The target is the bacterial regulatory protein RecX: MPDLLRVRALQLLTRRDYCRVELRSKLAAEAESAEQLDAVLDRLEEERLLSDQRYAAQRVVARAGRYGNTRLRQELRQKGVGDDEIAAALPEAGDESERCRAVWARKFGELPQSAEDRARQMRFLQYRGFSGEAIRRVLAGADE

The starting design is a 72-residue minibinder: MEIEEFLLDNFFDLLIGVNSKLKGIGKEDAKEIRGLIKEFLRYSRRGDVEKVLIAIAEIRRFLQEIRLKKKQ

Computed backbone of the complex, before any changes:
């Protein structure tokens, strides 16, 4: 006999990947109990149809060209991905300093000519979630 | 929503995704996706709703993996 909660979960997964917390939230109103819902999610994980690691890696790769690690981590936490999975996924983004340089090149393209310009460029890159180390390497040219 | 209607909607989405992603893929990836489509058709003929949904999800996941690996 088909489990209606499981069928609904599979329908959602035909559209895109989910992390466990997000899928749980989508199904909560249709579940008869927390135990039923957790059993469905556990089985989906055993089948590798649900994977926080895969979900995190895909989001990191898709967004690494625009954002630094601080923002990528924050976004994944907001989705309910655990810290271990986030840490395992972030290397998929590639080197943060190189990504920061690419974003900087597209937005500014010239090293700062004043302290005011440097502060402006720093604020933008911080908003994009790049670390202070990455920002300093890009803006110093070699000093910091 | 009727099961048939849901399957048709997902099948069209799948075909669009497969067609748009197959341009320029390698022979091994094309062989893999063809195998997944065969499983989809097999379970569809048997009326196995869960296996059909799983097959669709696996095809979509495989296409996403190709896109992310190839696009940097």
């Amino acid at each position: 006999m088909p489990d209606l909660l499981r069928v609904r979960a599979l329908q959602l997964l035909t559209r895109r990947d989910y992390c466990r917390v997000e899928l749980r939230s989508k199904l909560a109103a249709e579940a008869e109990s927390a135990e039923q819902l957790d059993a469905v999610l556990d089985r989906l994980e055993e089948e590798r149809l649900l994977s926080d690691q895969r979900y995190a890696a895909q989001r990191v790769v898709a967004r690494a060209g625009r954002y630094g690690n601080t923002r990528l981590r924050q976004e994944l936490r907001q989705k309910g991905v655990g810290d271990d999975e986030i840490a395992a996924a972030l290397p998929e983004a590639g080197d943060e300093s190189e990504r920061c340089r690419a974003v900087w090149a597209r937005k500014f393209g010239e090293l700062p000519q004043s302290a005011e310009d440097r502060a402006r460029q720093m604020r933008f890159l911080q908003y994009r979630g790049f670390s202070g180390e990455a920002i300093r390497r890009v803006l110093a040219g070699a000093d910091e | 929503m009727e099961i048939e209607e849901f399957l048709l909607d997902n099948f069209f989405d799948l075909l669009i995704g497969v067609n748009s992603k197959l341009k320029g893929i390698g022979k091994e990836d094309a062989k893999e996706i063809r195998g997944l489509i065969k499983e989809f058709l097999r379970y569809s003929r048997r009326g196995d709703v869960e296996k059909v949904l799983i097959a669709i999800a696996e095809i979509r996941r495989f296409l996403q993996e190709i896109r992310l690996k190839k696009k940097q």

The site includes a target helix bearing R6, L10, Q11, L13, T14 and R15, loop residues R16, D17 and L49, and a helical stretch from R54 to A62. The binder faces it with helices 1 and 3. All structures and outcomes here are computed predictions, untested by experiment. Each trial alters the incumbent, the best design so far.

## Trial 1

Binder E50 forms a salt bridge with target R6 and touches L10; binder R61 lies against target R54; binder Q64 grazes target Q58. How should E50Y, R61E and Q64L together rank against the incumbent?

Prediction: Far below it. No reliable pose emerges, and no single substitution can be blamed.

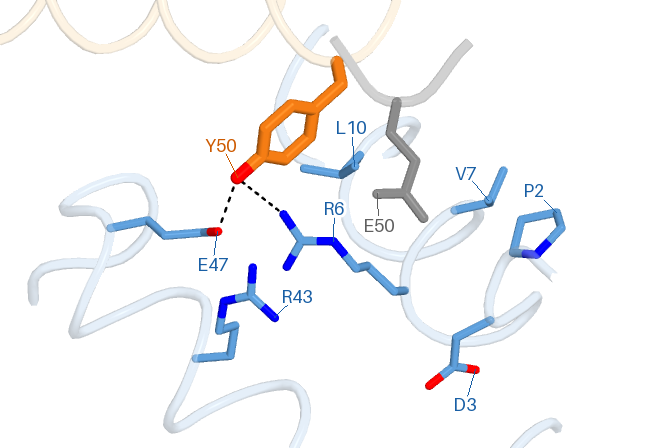
E50Y near target R6 and L10, with the old side chain gray, the new one orange and target residues blue. The close-ups each come from a single predicted structure, whose polar contacts are dashed; some don't hold up in repeat predictions, and the text doesn't count them.

## Trial 2

Binder E58 just reaches target L49. Could E58M boost affinity?

Prediction: No, it likely reduces binding. Methionine also only brushes that leucine, and the contacts leave the loss unexplained.

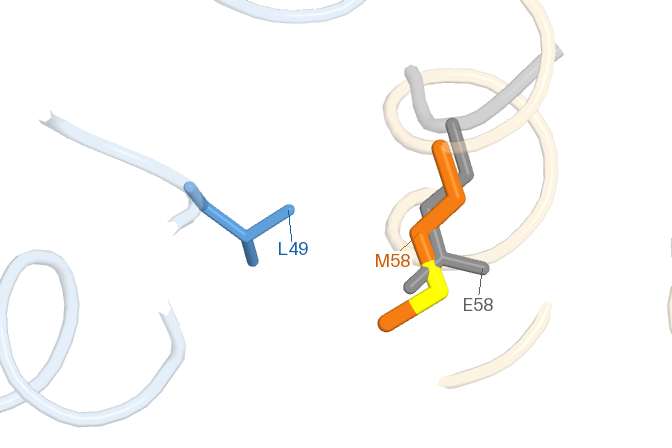
E58M beside target L49.

## Trial 3

Binder F6, in helix 1, rests on target Q11. Does F6Y weaken the interaction?

Prediction: No, it is essentially unaffected. Tyrosine adds hydrogen bonds to target T14 and the Q11 backbone, perhaps merely replacing bonds to water.

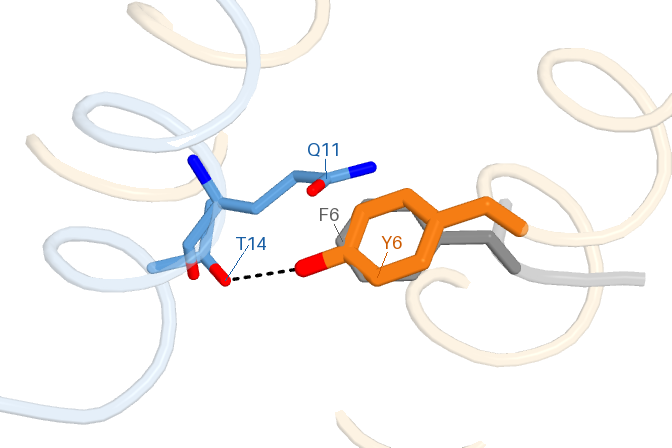
F6Y with target Q11 and T14.

## Trial 4

Binder R61 sits against target R54, another positive charge. Where should R61K rank?

Prediction: Level with the incumbent. Lysine hydrogen-bonds to the target R48 backbone, but the like charges remain close.

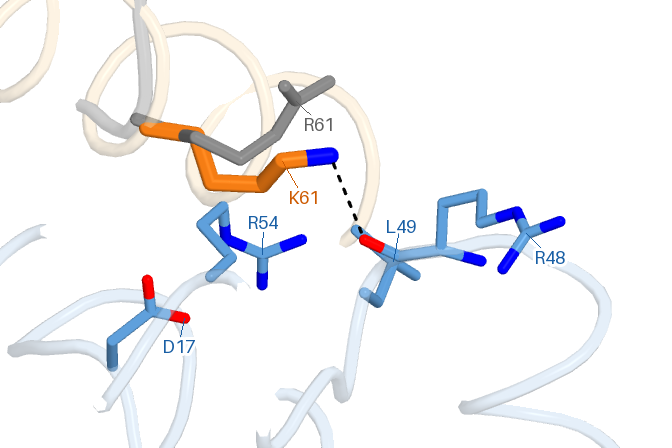
R61K near target R48 and R54.

## Trial 5

Binder E50 pairs with target R6, binder R61 meets target R54, and binder E65 skims target R54 and Q58. Could E50A, R61L and E65L boost affinity?

Prediction: No, binding likely falls sharply. The pose changes: both leucines move onto the target helix around L10, and binder A50 has no lasting contact. The new hydrophobic groups may favor a poorer arrangement.

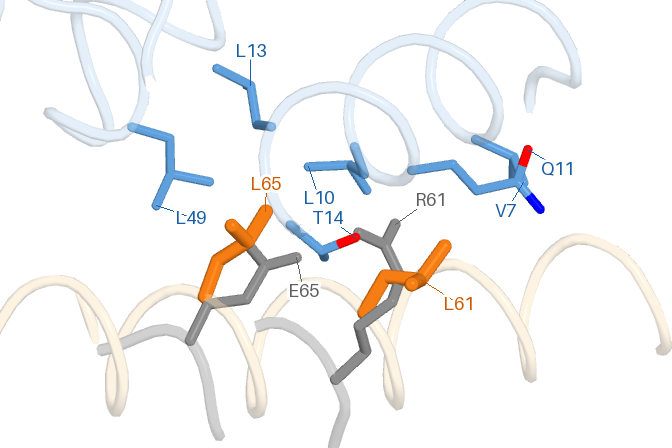
R61L and E65L near target L10, Q11 and L13, with the old binder overlaid on the new pose.

## Trial 6

The binder's terminal Q72 brushes target V61. Does Q72M weaken the interaction?

Prediction: No, it hardly changes. Methionine settles against that valine, but a chain end may be too mobile to contribute much.

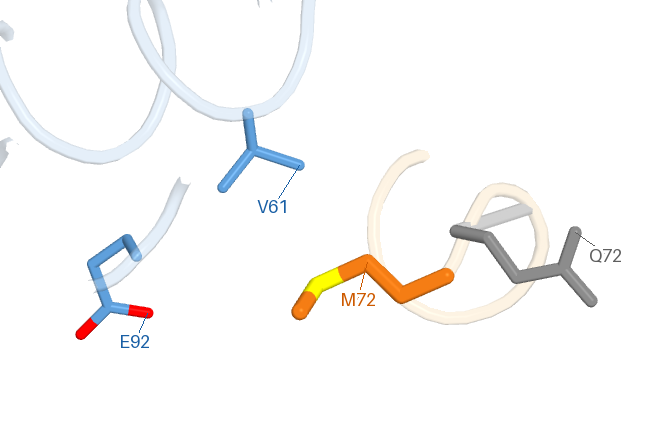
Q72M with target V61 and E92.

## Trial 7

Binder A57, in helix 3, touches target L13. How should A57Q rank?

Prediction: Below the incumbent. Glutamine also reaches target L49 and hydrogen-bonds to its backbone. Burying a polar amide among leucines may cost more than that bond returns.

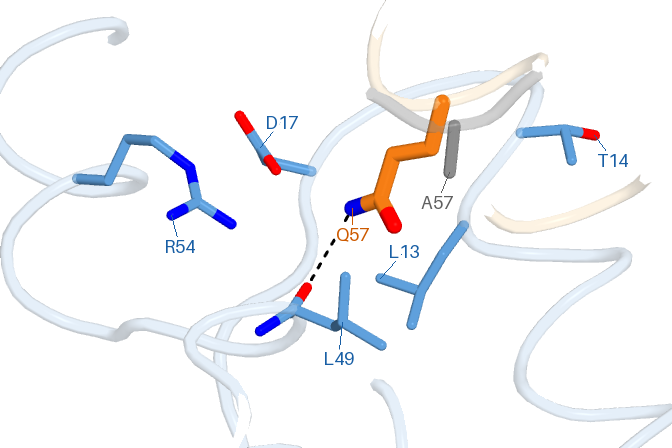
A57Q near target L13 and L49.

## Trial 8

Binder A57 offers target L13 only a methyl group. Could A57I boost affinity?

Prediction: Yes, it likely boosts binding. Isoleucine contacts target L10, L13 and T14, probably filling hydrophobic space without glutamine's polar penalty. A57I is carried forward in the new incumbent.

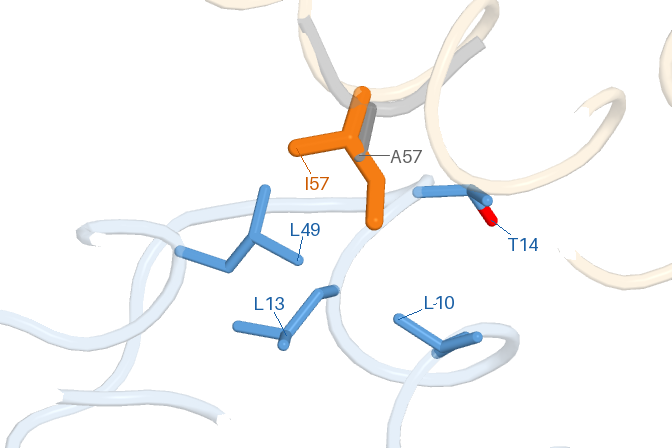
A57I among target L10, L13 and T14.

## Trial 9

Binder I54 nestles against target L10 and L49. Does I54D weaken the interaction?

Prediction: Yes, severely. The binder can no longer be placed with confidence, plausibly because a carboxylate is costly to bury between leucines.

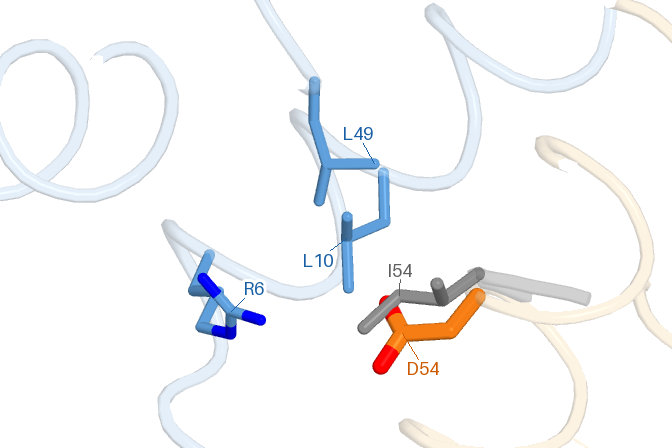
I54D near target L10 and L49.

## Trial 10

Binder E50 pairs with target R6, binder I57 covers target L10, L13 and T14, and binder R61 abuts target R54. How should E50S, I57V and R61W rank?

Prediction: Level with the incumbent. Serine loses the salt bridge and valine loses target L10, while tryptophan lies against target L49 and R54 and hydrogen-bonds to D17. Gains and losses may cancel.

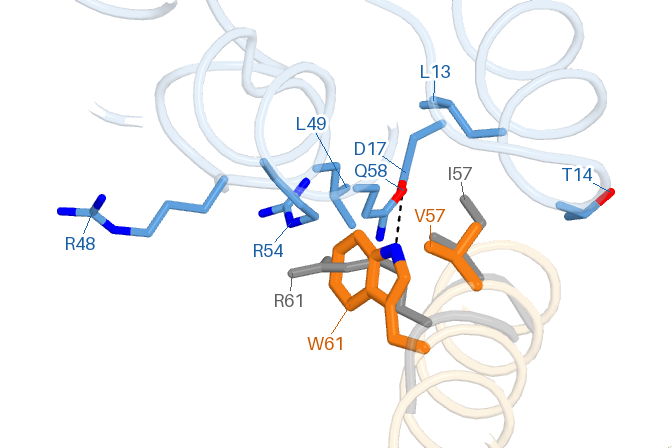
R61W and I57V near target L13, D17, L49 and R54.

## Trial 11

Binder D13 has no stable partner in the incumbent, while E50 and I57 both touch target L10 and its neighbors. Could D13Y, E50F and I57R boost affinity?

Prediction: No, binding likely drops greatly. In a changed pose, the arginine pairs with target D17, the phenylalanine meets target L49 and R54, and the tyrosine stays unengaged. A charge facing the hydrophobic patch may drive the shift, though its effect is not isolated.

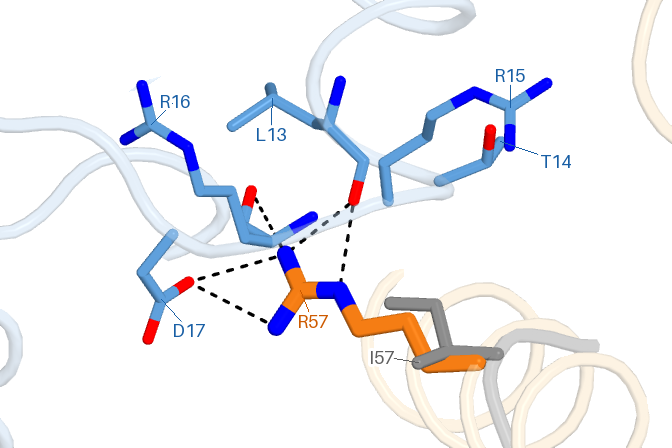
I57R near target L13 through D17, with the old binder overlaid on the new pose.

## Trial 12

Binder I56 leans on target T14. Does I56L weaken the interaction?

Prediction: No, it is essentially unaffected. Leucine keeps the contact, suggesting that either branching pattern fits here.

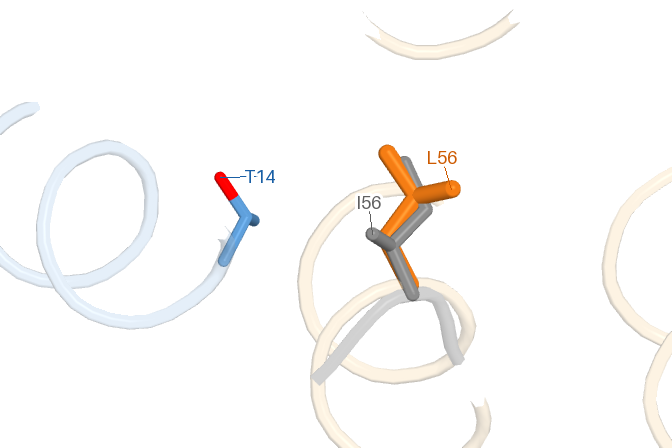
I56L beside target T14.

## Trial 13

Binder N10 hydrogen-bonds to target T14, binder E50 pairs with target R6, and binder Q64 grazes target D17 and Q58. Where should N10Y, E50M and Q64F rank?

Prediction: Below the incumbent. Methionine touches target R6, V7 and L10, and phenylalanine meets target Q58. This packing may not repay the lost hydrogen bond and salt bridge.

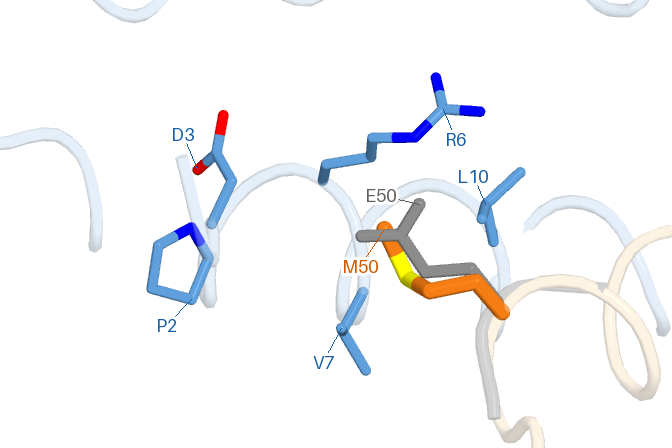
E50M with target R6, V7 and L10.

## Trial 14

Binder F6 rests on target Q11, binder I54 spans target L10 and L49, and binder Q64 skims target D17 and Q58. Could F6T, I54Y and Q64N boost affinity?

Prediction: No, it likely falls steeply. Threonine and asparagine make no lasting contact, and tyrosine keeps only target L49. As with I54D, disturbed packing at binder position 54 is a plausible cause, but the other substitutions may contribute.

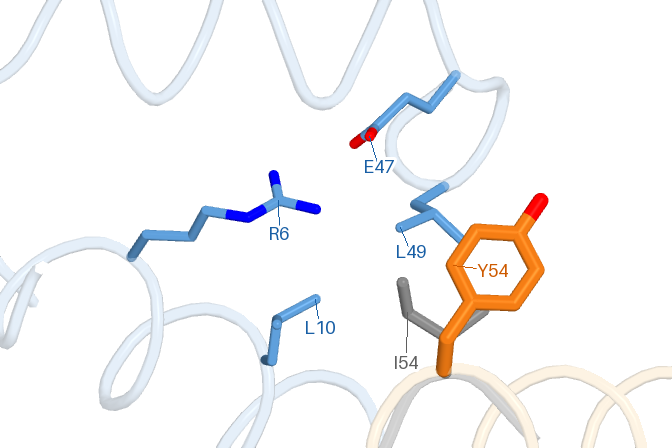
I54Y near target L10 and L49.

## Trial 15

Binder E50 touches target L10 and forms a salt bridge with R6. Does E50V weaken the interaction?

Prediction: No, it stays about the same. Valine contacts target P2 instead, so the salt bridge appears dispensable.

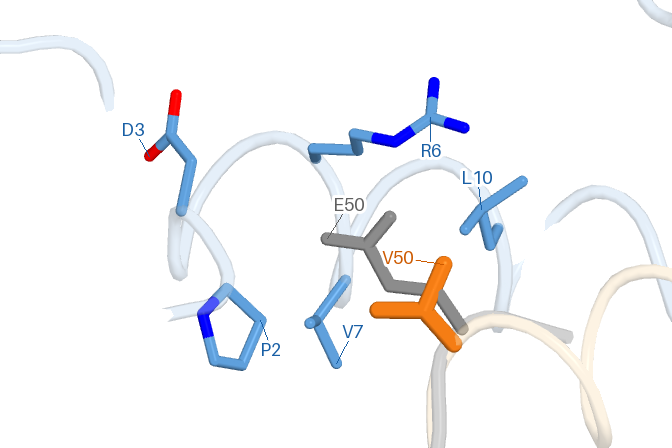
E50V near target P2, R6 and L10.

## Trial 16

Binder F6 lays its ring against target Q11. How should F6L rank?

Prediction: Level with the incumbent. Leucine preserves the contact, suggesting that the ring is optional.

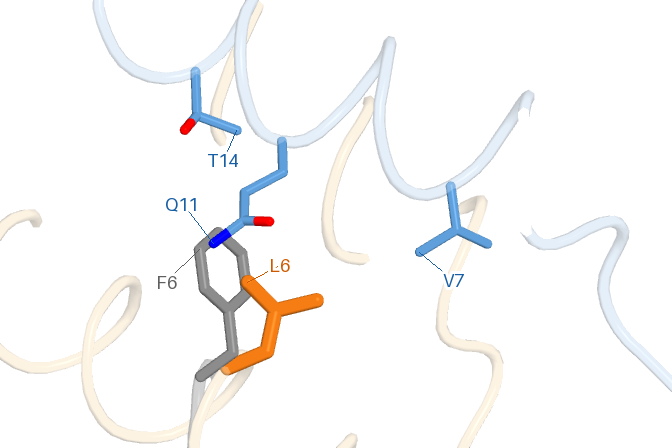
F6L with target V7, Q11 and T14.

## Trial 17

Binder Q64 only brushes target D17 and Q58. Could Q64D boost affinity?

Prediction: No, binding likely stays level. Aspartate finds no steady partner, consistent with a peripheral position.

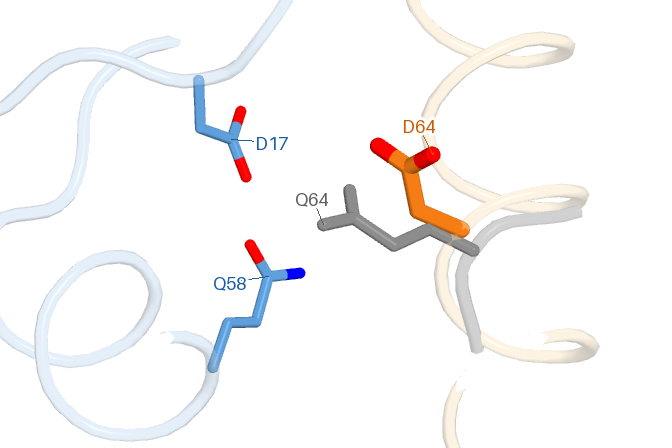
Q64D near target D17 and Q58.

## Trial 18

Binder L53 fits against target L10, Q11 and T14. Does L53I weaken the interaction?

Prediction: Yes, it weakens it. Isoleucine retains only target L10. The two side chains are isomers, so branching nearer the backbone probably spoils the fit.

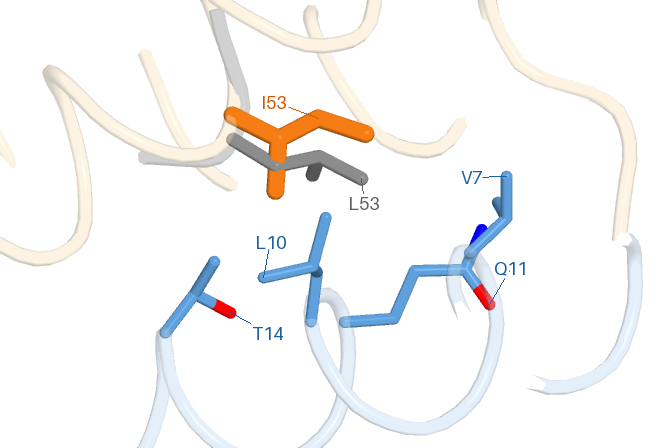
L53I among target L10, Q11 and T14.

## Trial 19

Binder F62 and E65 have no lasting target contact in the incumbent, and Q64 grazes target D17 and Q58. How should F62I, Q64D and E65D rank?

Prediction: Above the incumbent, so all are carried forward. Binder D65 forms a salt bridge with target R54 and a hydrogen bond to Q58, while binder R61 gains a salt bridge with target D17. Binder I62 stays unengaged, and binder D64 sits near the like-charged target D17. Since Q64D alone is neutral, E65D is a tempting explanation, but no trial separates it from its companions.

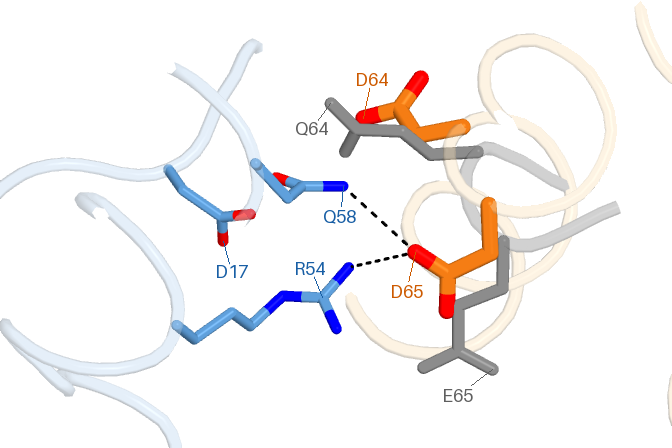
Q64D and E65D with target D17, R54 and Q58.

## What RecX wants from a binder

The best design carries A57I, F62I, Q64D and E65D, and is predicted to bind far better than the start, with a confidently modelled interface: MEIEEFLLDNFFDLLIGVNSKLKGIGKEDAKEIRGLIKEFLRYSRRGDVEKVLIAIIEIRRILDDIRLKKKQ

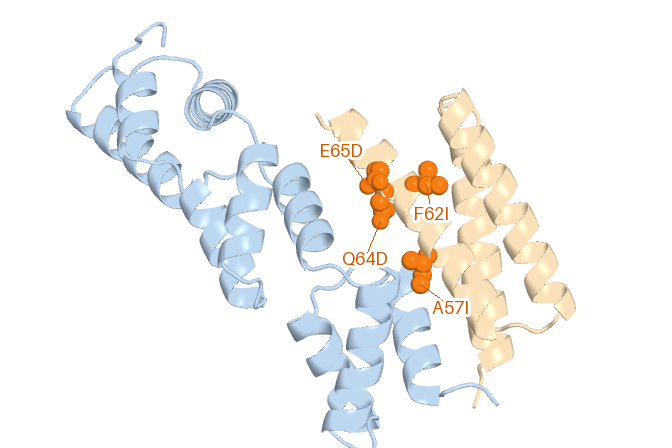
The final complex, with the target pale blue, the binder pale orange and the substituted side chains as orange spheres.

The predictions favor a closely fitted hydrophobic face on binder helix 3, set against target L10, L13, T14 and L49. On the binder, that means leucine at 53 and isoleucine at 54 and 57. Shape matters at 53, whereas 56 accepts either isomer.

Beside this core, they favor complementary charges: binder R60 and R61 pair with target D17, and binder D65 with target R54, although the worth of each pair is unresolved. Binder positions 6, 50 and 72 tolerate the single substitutions tried.

They disfavor aspartate at binder position 54 and glutamine at 57, which argues for keeping polar groups out of the core. They also disfavor methionine at 58 and the combinations that swap several surrounding polar residues for hydrophobic ones. An added contact alone is no guarantee of better predicted binding.